Designing a minibinder against an Actinomycetota thioredoxin family protein

An exposed protein strand poses a mixed chemical problem. Its backbone needs hydrogen-bond partners in the right geometry, while the greasy, charged and polar groups around it each favor different company. The target here, a thioredoxin family protein from Actinomycetota, presented such a site, flanked by loops, to a 63-residue minibinder. All structures and effects were computed, and none was measured by experiment.

Target sequence: MDITILHVPDCPNLDVARVRVREALDGLDLTASVREIEVTSAAEAARLGMAGSPTVLVDGRDPFGGQTPSVACRLYRNGTSVDGAPSVAALVEVLAS

Starting binder: NNAFKYYFIVDGDNIQFMGKQGLEELKKKNPGLSDEEIEKEFLKMVPEDVREEVKKQLEKMKQ

Computed backbone of the complex, before any changes:
């Protein structure tokens, strides 16, 4: 299992995304390769599949339904709450699938 | 044809917005456009039940 975190330079939500990915993996007792790739242009975003920063790819696919590549800031909806990274619960659901 | 489309993407749960620099570019290209108008147009695209939370995130990005 390969996990890639795509982000823009100085993304304020990268640390949160990184921590939540680790928490989800630990909660599932999963071993995964996790890497972070800095994306600096719309062309790179389209080529790599970054639908706003941060984007989390699982085996090269965006499980949170990002369809429009961009270097914009991405928000994640969890019920009625919103913040700049997927919730641990959402990551657990995606990784357990 | 909506000029905001280059700065905001809202498609179901996929919510993206350009940060402080992108918002300044939007205002530069649209000099009569106030912060209140930008916020109003963006929030129209956002599902109603999460608008207040999205508004908070937009304010964080302006800093």
């Amino acid at each position: 299992m390969d996990i890639t975190i795509l982000h823009v330079p100085d993304c304020p939500n990268l640390d949160v995304a990184r921590v939540r990915v680790r928490e989800a993996l630990d909660g599932l007792d999963l071993t995964a390769s996790v890497r972070e790739i800095e994306v600096t242009s719309a062309a790179e975003a389209a080529r790599l599949g970054m639908a706003g920063s941060p984007t989390v790819l699982v085996d090269g696919r965006d499980p949170f339904g990002g369809q429009t590549p961009s270097v914009a800031c991405r928000l994640y909806r969890n019920g009625t709450s919103v913040d700049g990274a997927p919730s641990v619960a959402a990551l657990v659901e995606v990784l357990a699938s | 044809n909506n000029a905001f489309k280059y700065y905001f993407i809202v498609d179901g749960d996929n919510i993206q917005f350009m940060g402080k620099q992108g918002l300044e570019e939007l205002k530069k290209k649209n000099p009569g456009l106030s912060d209140e108008e930008i916020e109003k147009e963006f929030l129209k695209m956002v599902p109603e039940d999460v608008r207040e939370e999205v508004k908070k995130q937009l304010e964080k990005m302006k800093q």

In the starting model, Ile15 and Phe17 in the binder's third strand paired with the backbone of target Leu75 and Cys73. The binder's third helix lay over target Leu75 and Val82, and its Asp13 and Asp49 formed salt bridges with target Arg77.

The P47Q/E53D variant was predicted to bind worse than the start. Binder Pro47, in a loop, had grazed target Arg77, and Glu53, in the third helix, had rested against target Val82. The variant could not be placed reliably, so its contacts offered no explanation, and it was dropped.

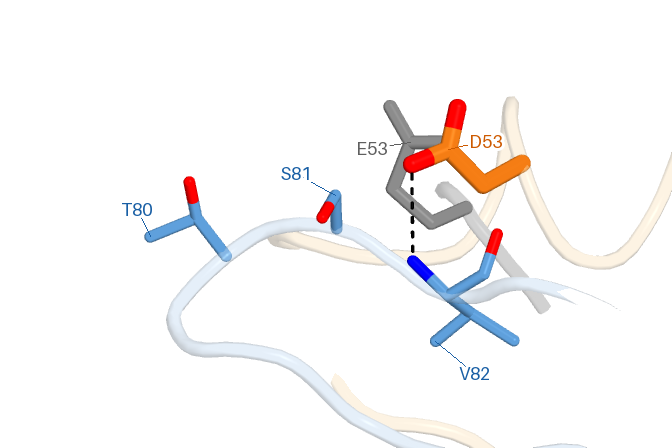
E53D near target Thr80, Ser81 and Val82, with the old side chain gray, the new one orange and target residues blue. The close-ups each come from a single predicted structure, whose polar contacts are dashed; the text follows the consensus of the predictions, so the two can differ.

The Y6P/I9N variant bound better in the model and became the best design so far. Binder loop position 6 made no lasting contact either way, while Asn9, in the second strand, only brushed target Thr68, where isoleucine had packed. The pose shifted: binder Gln16 lost some contacts, but Asp11 gained hydrogen bonds to the backbone of target Gln67 and Thr68. That new grip may explain the gain, though neither replacement can be credited alone.

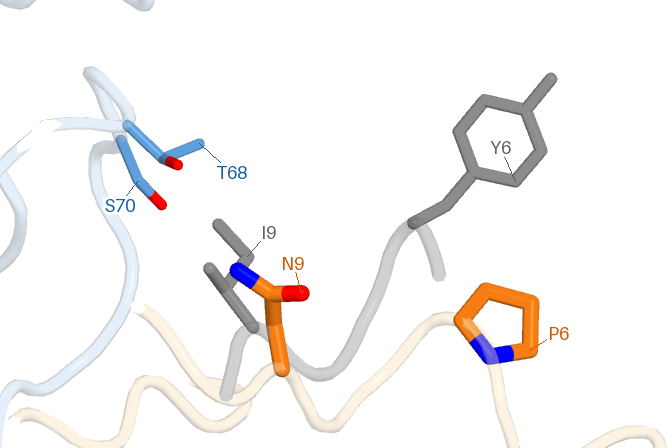
Y6P and I9N, with target Thr68 and Ser70.

E53D/K60S left the binder with weaker predicted binding. In its third helix, Glu53 had spanned target Leu75, Val82 and Asp83, whereas aspartate reached only Val82. Binder Lys60 had leaned on target Pro12 and hydrogen-bonded to Asn13, while serine scarcely met Pro12. Lost reach at either position could be responsible.

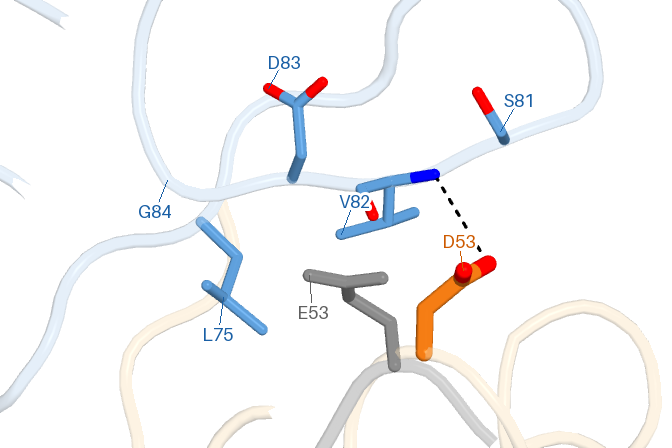
E53D beside target Leu75, Val82 and Asp83.

Next came N30Y, which was computed to bind about as tightly as the best design so far. Neither side chain engaged the target from this binder loop, and the replacement was not kept.

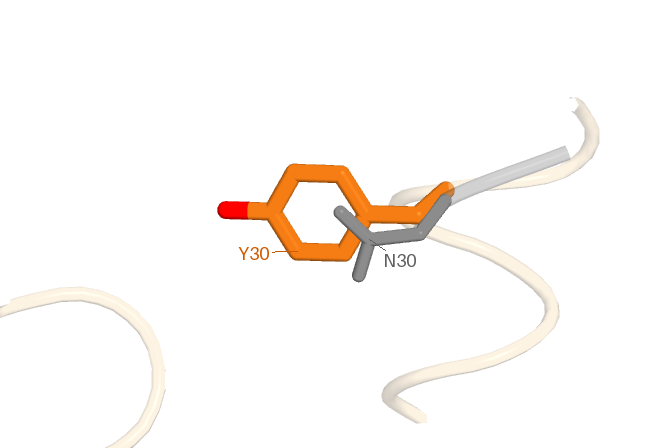
N30Y, with no target residue close enough to draw.

The D11G variant was predicted to bind worse. Asp11, in the binder's second strand, had hydrogen-bonded to the target's Gln67 and Thr68 backbone and to the Thr68 side chain, and glycine kept none of this. A carboxylate can accept bonds from both backbone amides and hydroxyls, which probably suited this loop.

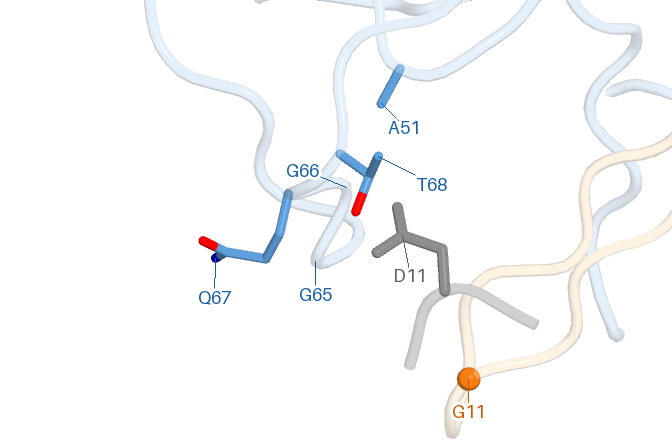
D11G beside target Gly66, Gln67 and Thr68.

The Q21R variant bound about as well in the model and was set aside. This position in the binder's first helix held no stable contact before or after, so the added charge apparently found no partner.

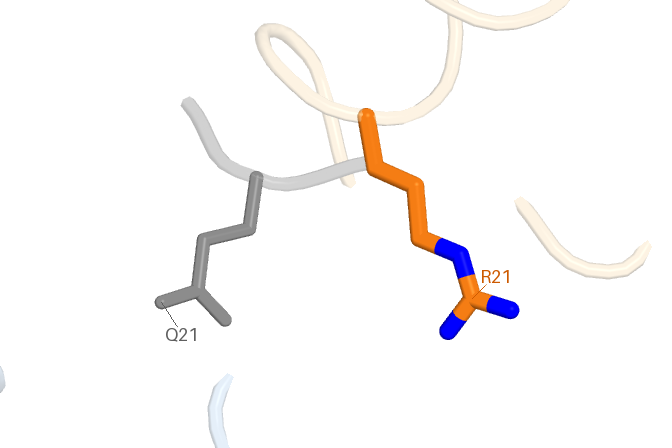
Q21R, with no target residue within drawing distance.

N9A left predicted binding essentially unchanged, although the binder lost its glancing contact from position 9 to target Thr68. Asn9 was retained, but the earlier gain probably owed more to removing isoleucine or introducing Pro6 than to the asparagine amide.

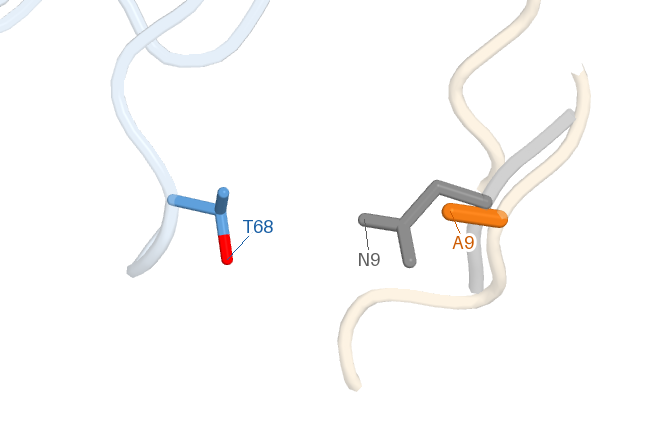
N9A near target Thr68.

With Q16M, the computed affinity again roughly matched that of the best design so far. Gln16, in the binder's third strand, had hydrogen-bonded to the backbone of target Ala51 and Thr68. Methionine instead lay against target Ala51 and Arg74, while binder Asp11 lost its bonds to the target backbone. New packing may have offset the polar losses, and glutamine stayed.

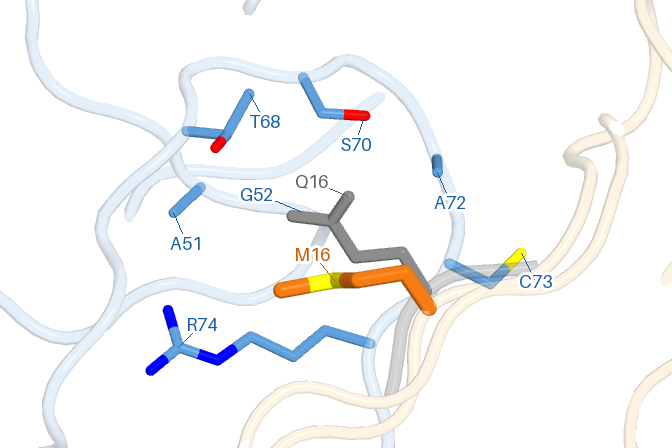
Q16M among target Ala51, Thr68 and Arg74.

The M18Q/V54A variant was expected to bind worse. Binder loop residue 18 traded a faint contact with target Cys73 for one with Ala72, and position 54 in the third helix lost its light touch on target Leu75. Such marginal contacts explain little, though the smaller alanine might have loosened the helix's packing.

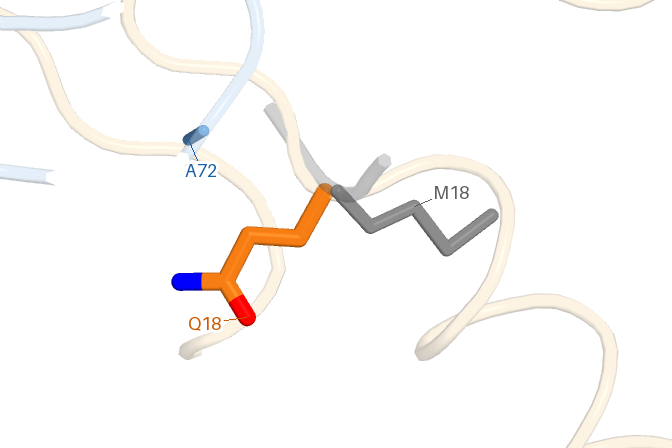
M18Q near target Ala72.

The M18R/E53K variant also bound worse in the model. Binder Arg18 only skimmed target Ala72, while Lys53 kept target Val82 but lost Leu75 and Asp83. Lysine might seem a natural partner for that aspartate, yet no salt bridge appeared. Narrower contact at position 53 was a plausible cause, though the arginine could have contributed.

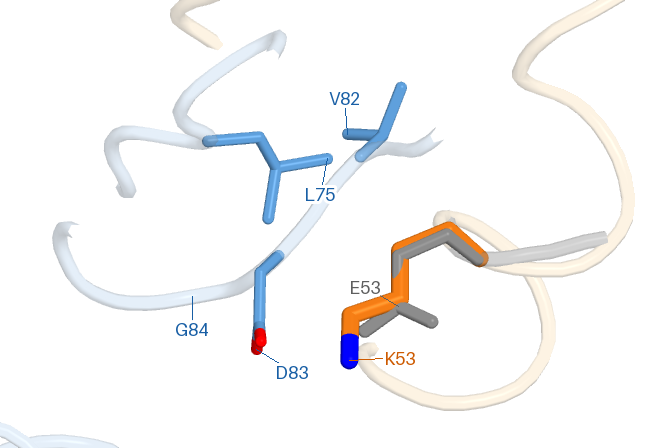
E53K beside target Leu75, Val82 and Asp83.

K5S/V46G tightened predicted binding, and both replacements were carried forward. Neither binder position, 5 in the first strand or 46 in a loop, held a target contact before or after. Elsewhere, binder Asp13 gained a backbone hydrogen bond with target Arg77, binder Asn14 settled against target Arg74, and binder Asp11 reached target Gly66. The benefit was presumably indirect, through a small adjustment of the fold.

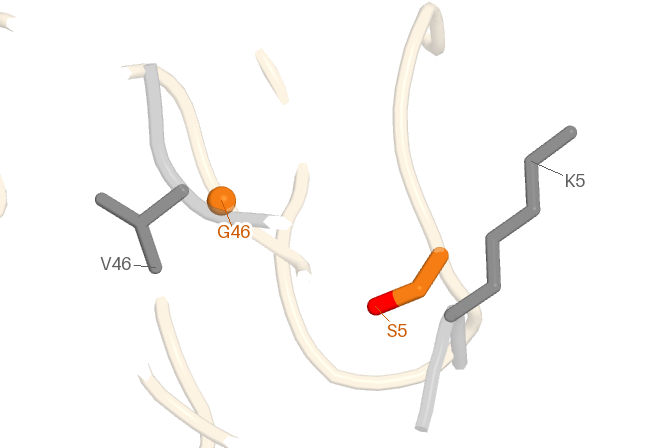
K5S and V46G, with no target residue near enough to show.

When M18D was evaluated, modelled binding was about level with the new best design so far, and methionine was kept. Aspartate in this binder loop only grazed target Ala72, which Met18 now lay against. Binder Asp11 also let go of target Gly66 and Gln67 while holding Thr68. New contacts with target Arg77 may have compensated.

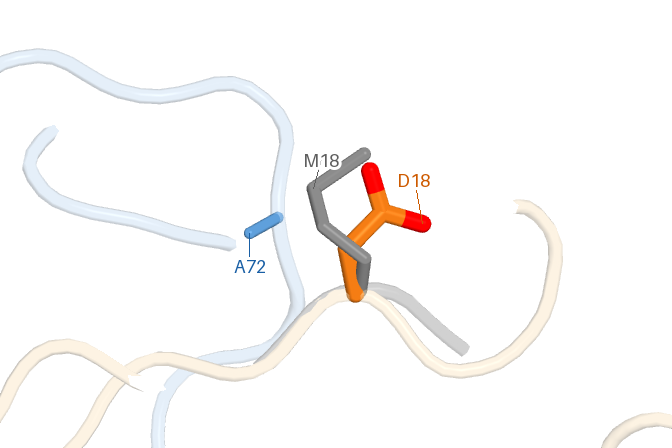
M18D near target Ala72.

The N14T/Q16Y variant was predicted to bind worse. In the binder's third strand, Asn14 had hydrogen-bonded to target Arg74 and the Phe64 backbone, and Gln16 to the backbone of target Ala51 and Thr68. Both new side chains touched target Arg74, and tyrosine also covered Ala51 and Gly52, but those hydrogen bonds were gone. Since methionine had been tolerated at 16, the cost may have come from losing Asn14 or from tyrosine's bulk.

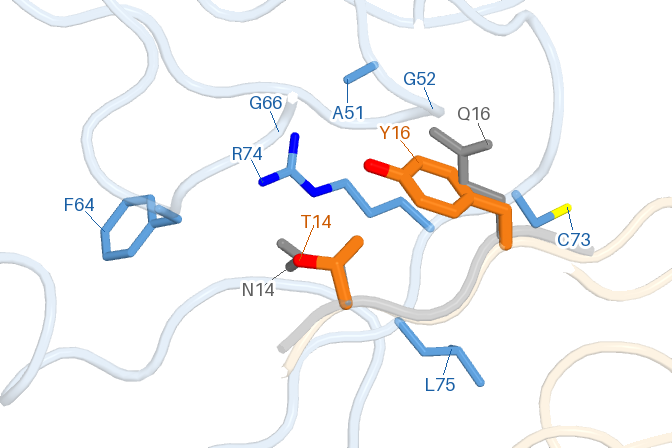
N14T and Q16Y among target Ala51, Gly52, Phe64 and Arg74.

The I15W/P47D variant bound far worse in the model. Locally it looked attractive: binder Trp15 kept the strand pairing and touched target Leu75, Arg77 and Val82, where isoleucine's side chain had met only Arg77. Binder Asp47 turned proline's faint contact with that arginine into a salt bridge. However, binder Asp13 and Asn14 lost their bonds to the backbone of target Arg77 and Phe64. The large indole may have strained the strand, or removing proline may have loosened its loop.

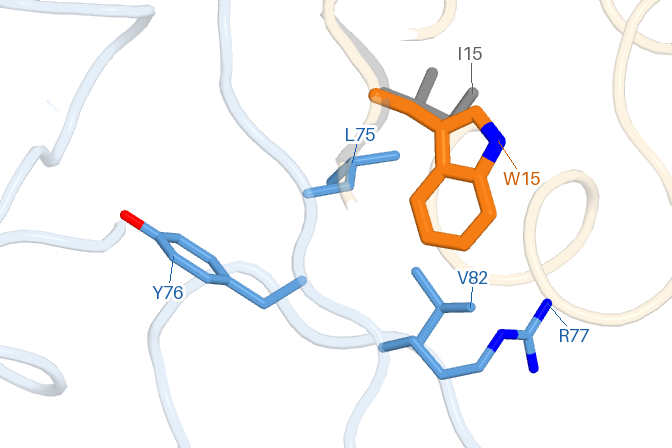
I15W beside target Leu75, Tyr76, Arg77 and Val82.

N1S strengthened predicted binding and was adopted. The binder's first residue had made no persistent contact, but serine nestled against target Thr68, perhaps because a smaller side chain fitted there more easily. Binder Val50 also gained contact with target Leu75, while binder Asp13 lost its backbone bond to target Arg77, suggesting that this bond was dispensable.

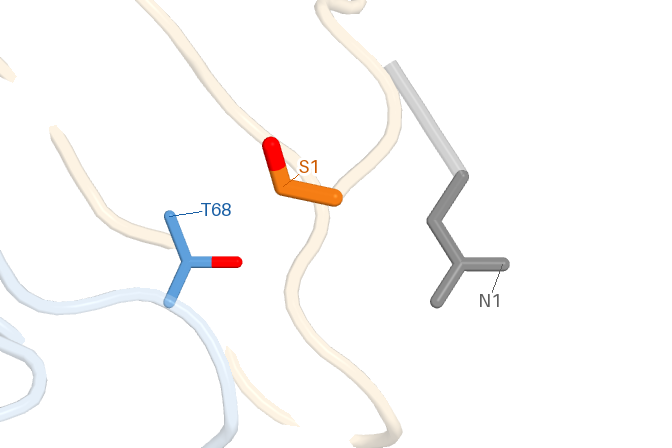
N1S near target Thr68, with the old binder laid onto the new pose.

D11T gave a looser predicted binder than the best design so far. Threonine in the binder's second strand merely touched target Gln67, giving up aspartate's hydrogen bonds to that loop. A new bond from binder Asn9 to target Thr68 did not make up the difference. Together with the glycine result, this pointed to a need for the carboxylate.

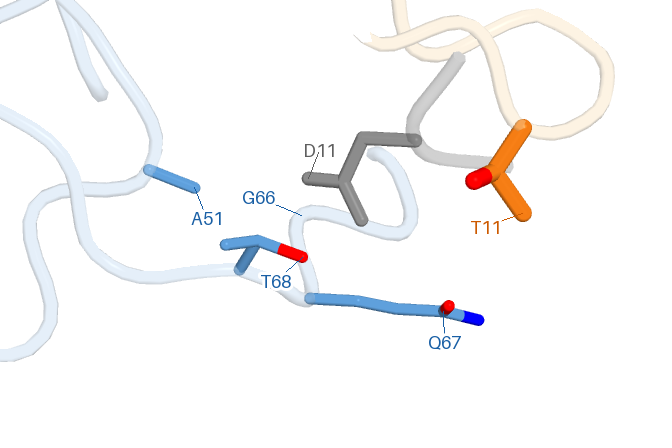
D11T beside target Gly66, Gln67 and Thr68.

The best design overall carried N1S/K5S/Y6P/I9N/V46G. It was predicted to bind far better than the start, with a confidently modelled interface.

Final binder: SNAFSPYFNVDGDNIQFMGKQGLEELKKKNPGLSDEEIEKEFLKMGPEDVREEVKKQLEKMKQ

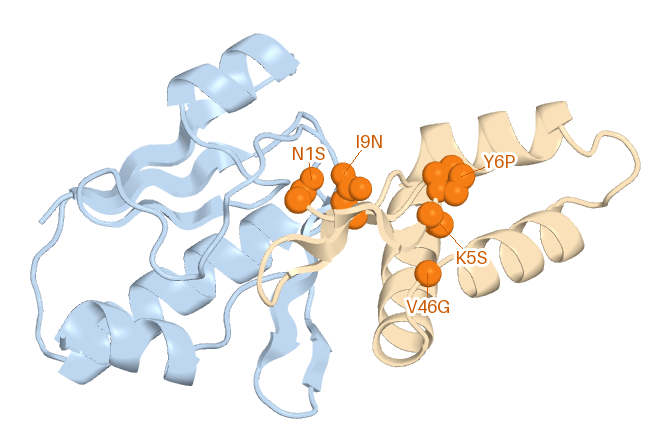
The final complex, with the target pale blue, the binder pale orange and side chains that differ from the start as orange spheres.

For this target, the predictions favored a binder strand pairing through Ile15 and Phe17 with target Leu75 and Cys73, supported by an aspartate at binder position 11 holding the target's Thr68 loop. Binder Asn14 supplied an amide for target Arg74, while position 16 accepted glutamine or methionine. On the binder's third helix, long side chains seemed preferable, with Glu53 across target Leu75 and Val82 and Lys60 reaching target Pro12 and Asn13, although neither was changed alone. Binder Asp49 paired with target Arg77, and binder Val50 and Gln57 covered target Leu75, but these, like Phe17, were never varied.

The predictions argued against glycine or threonine at binder position 11 and, less certainly because the replacements were paired, against large aromatics at 15 or 16 and shorter side chains on the helix face. They favored keeping those central contacts and adjusting the binder's periphery, where every gain originated.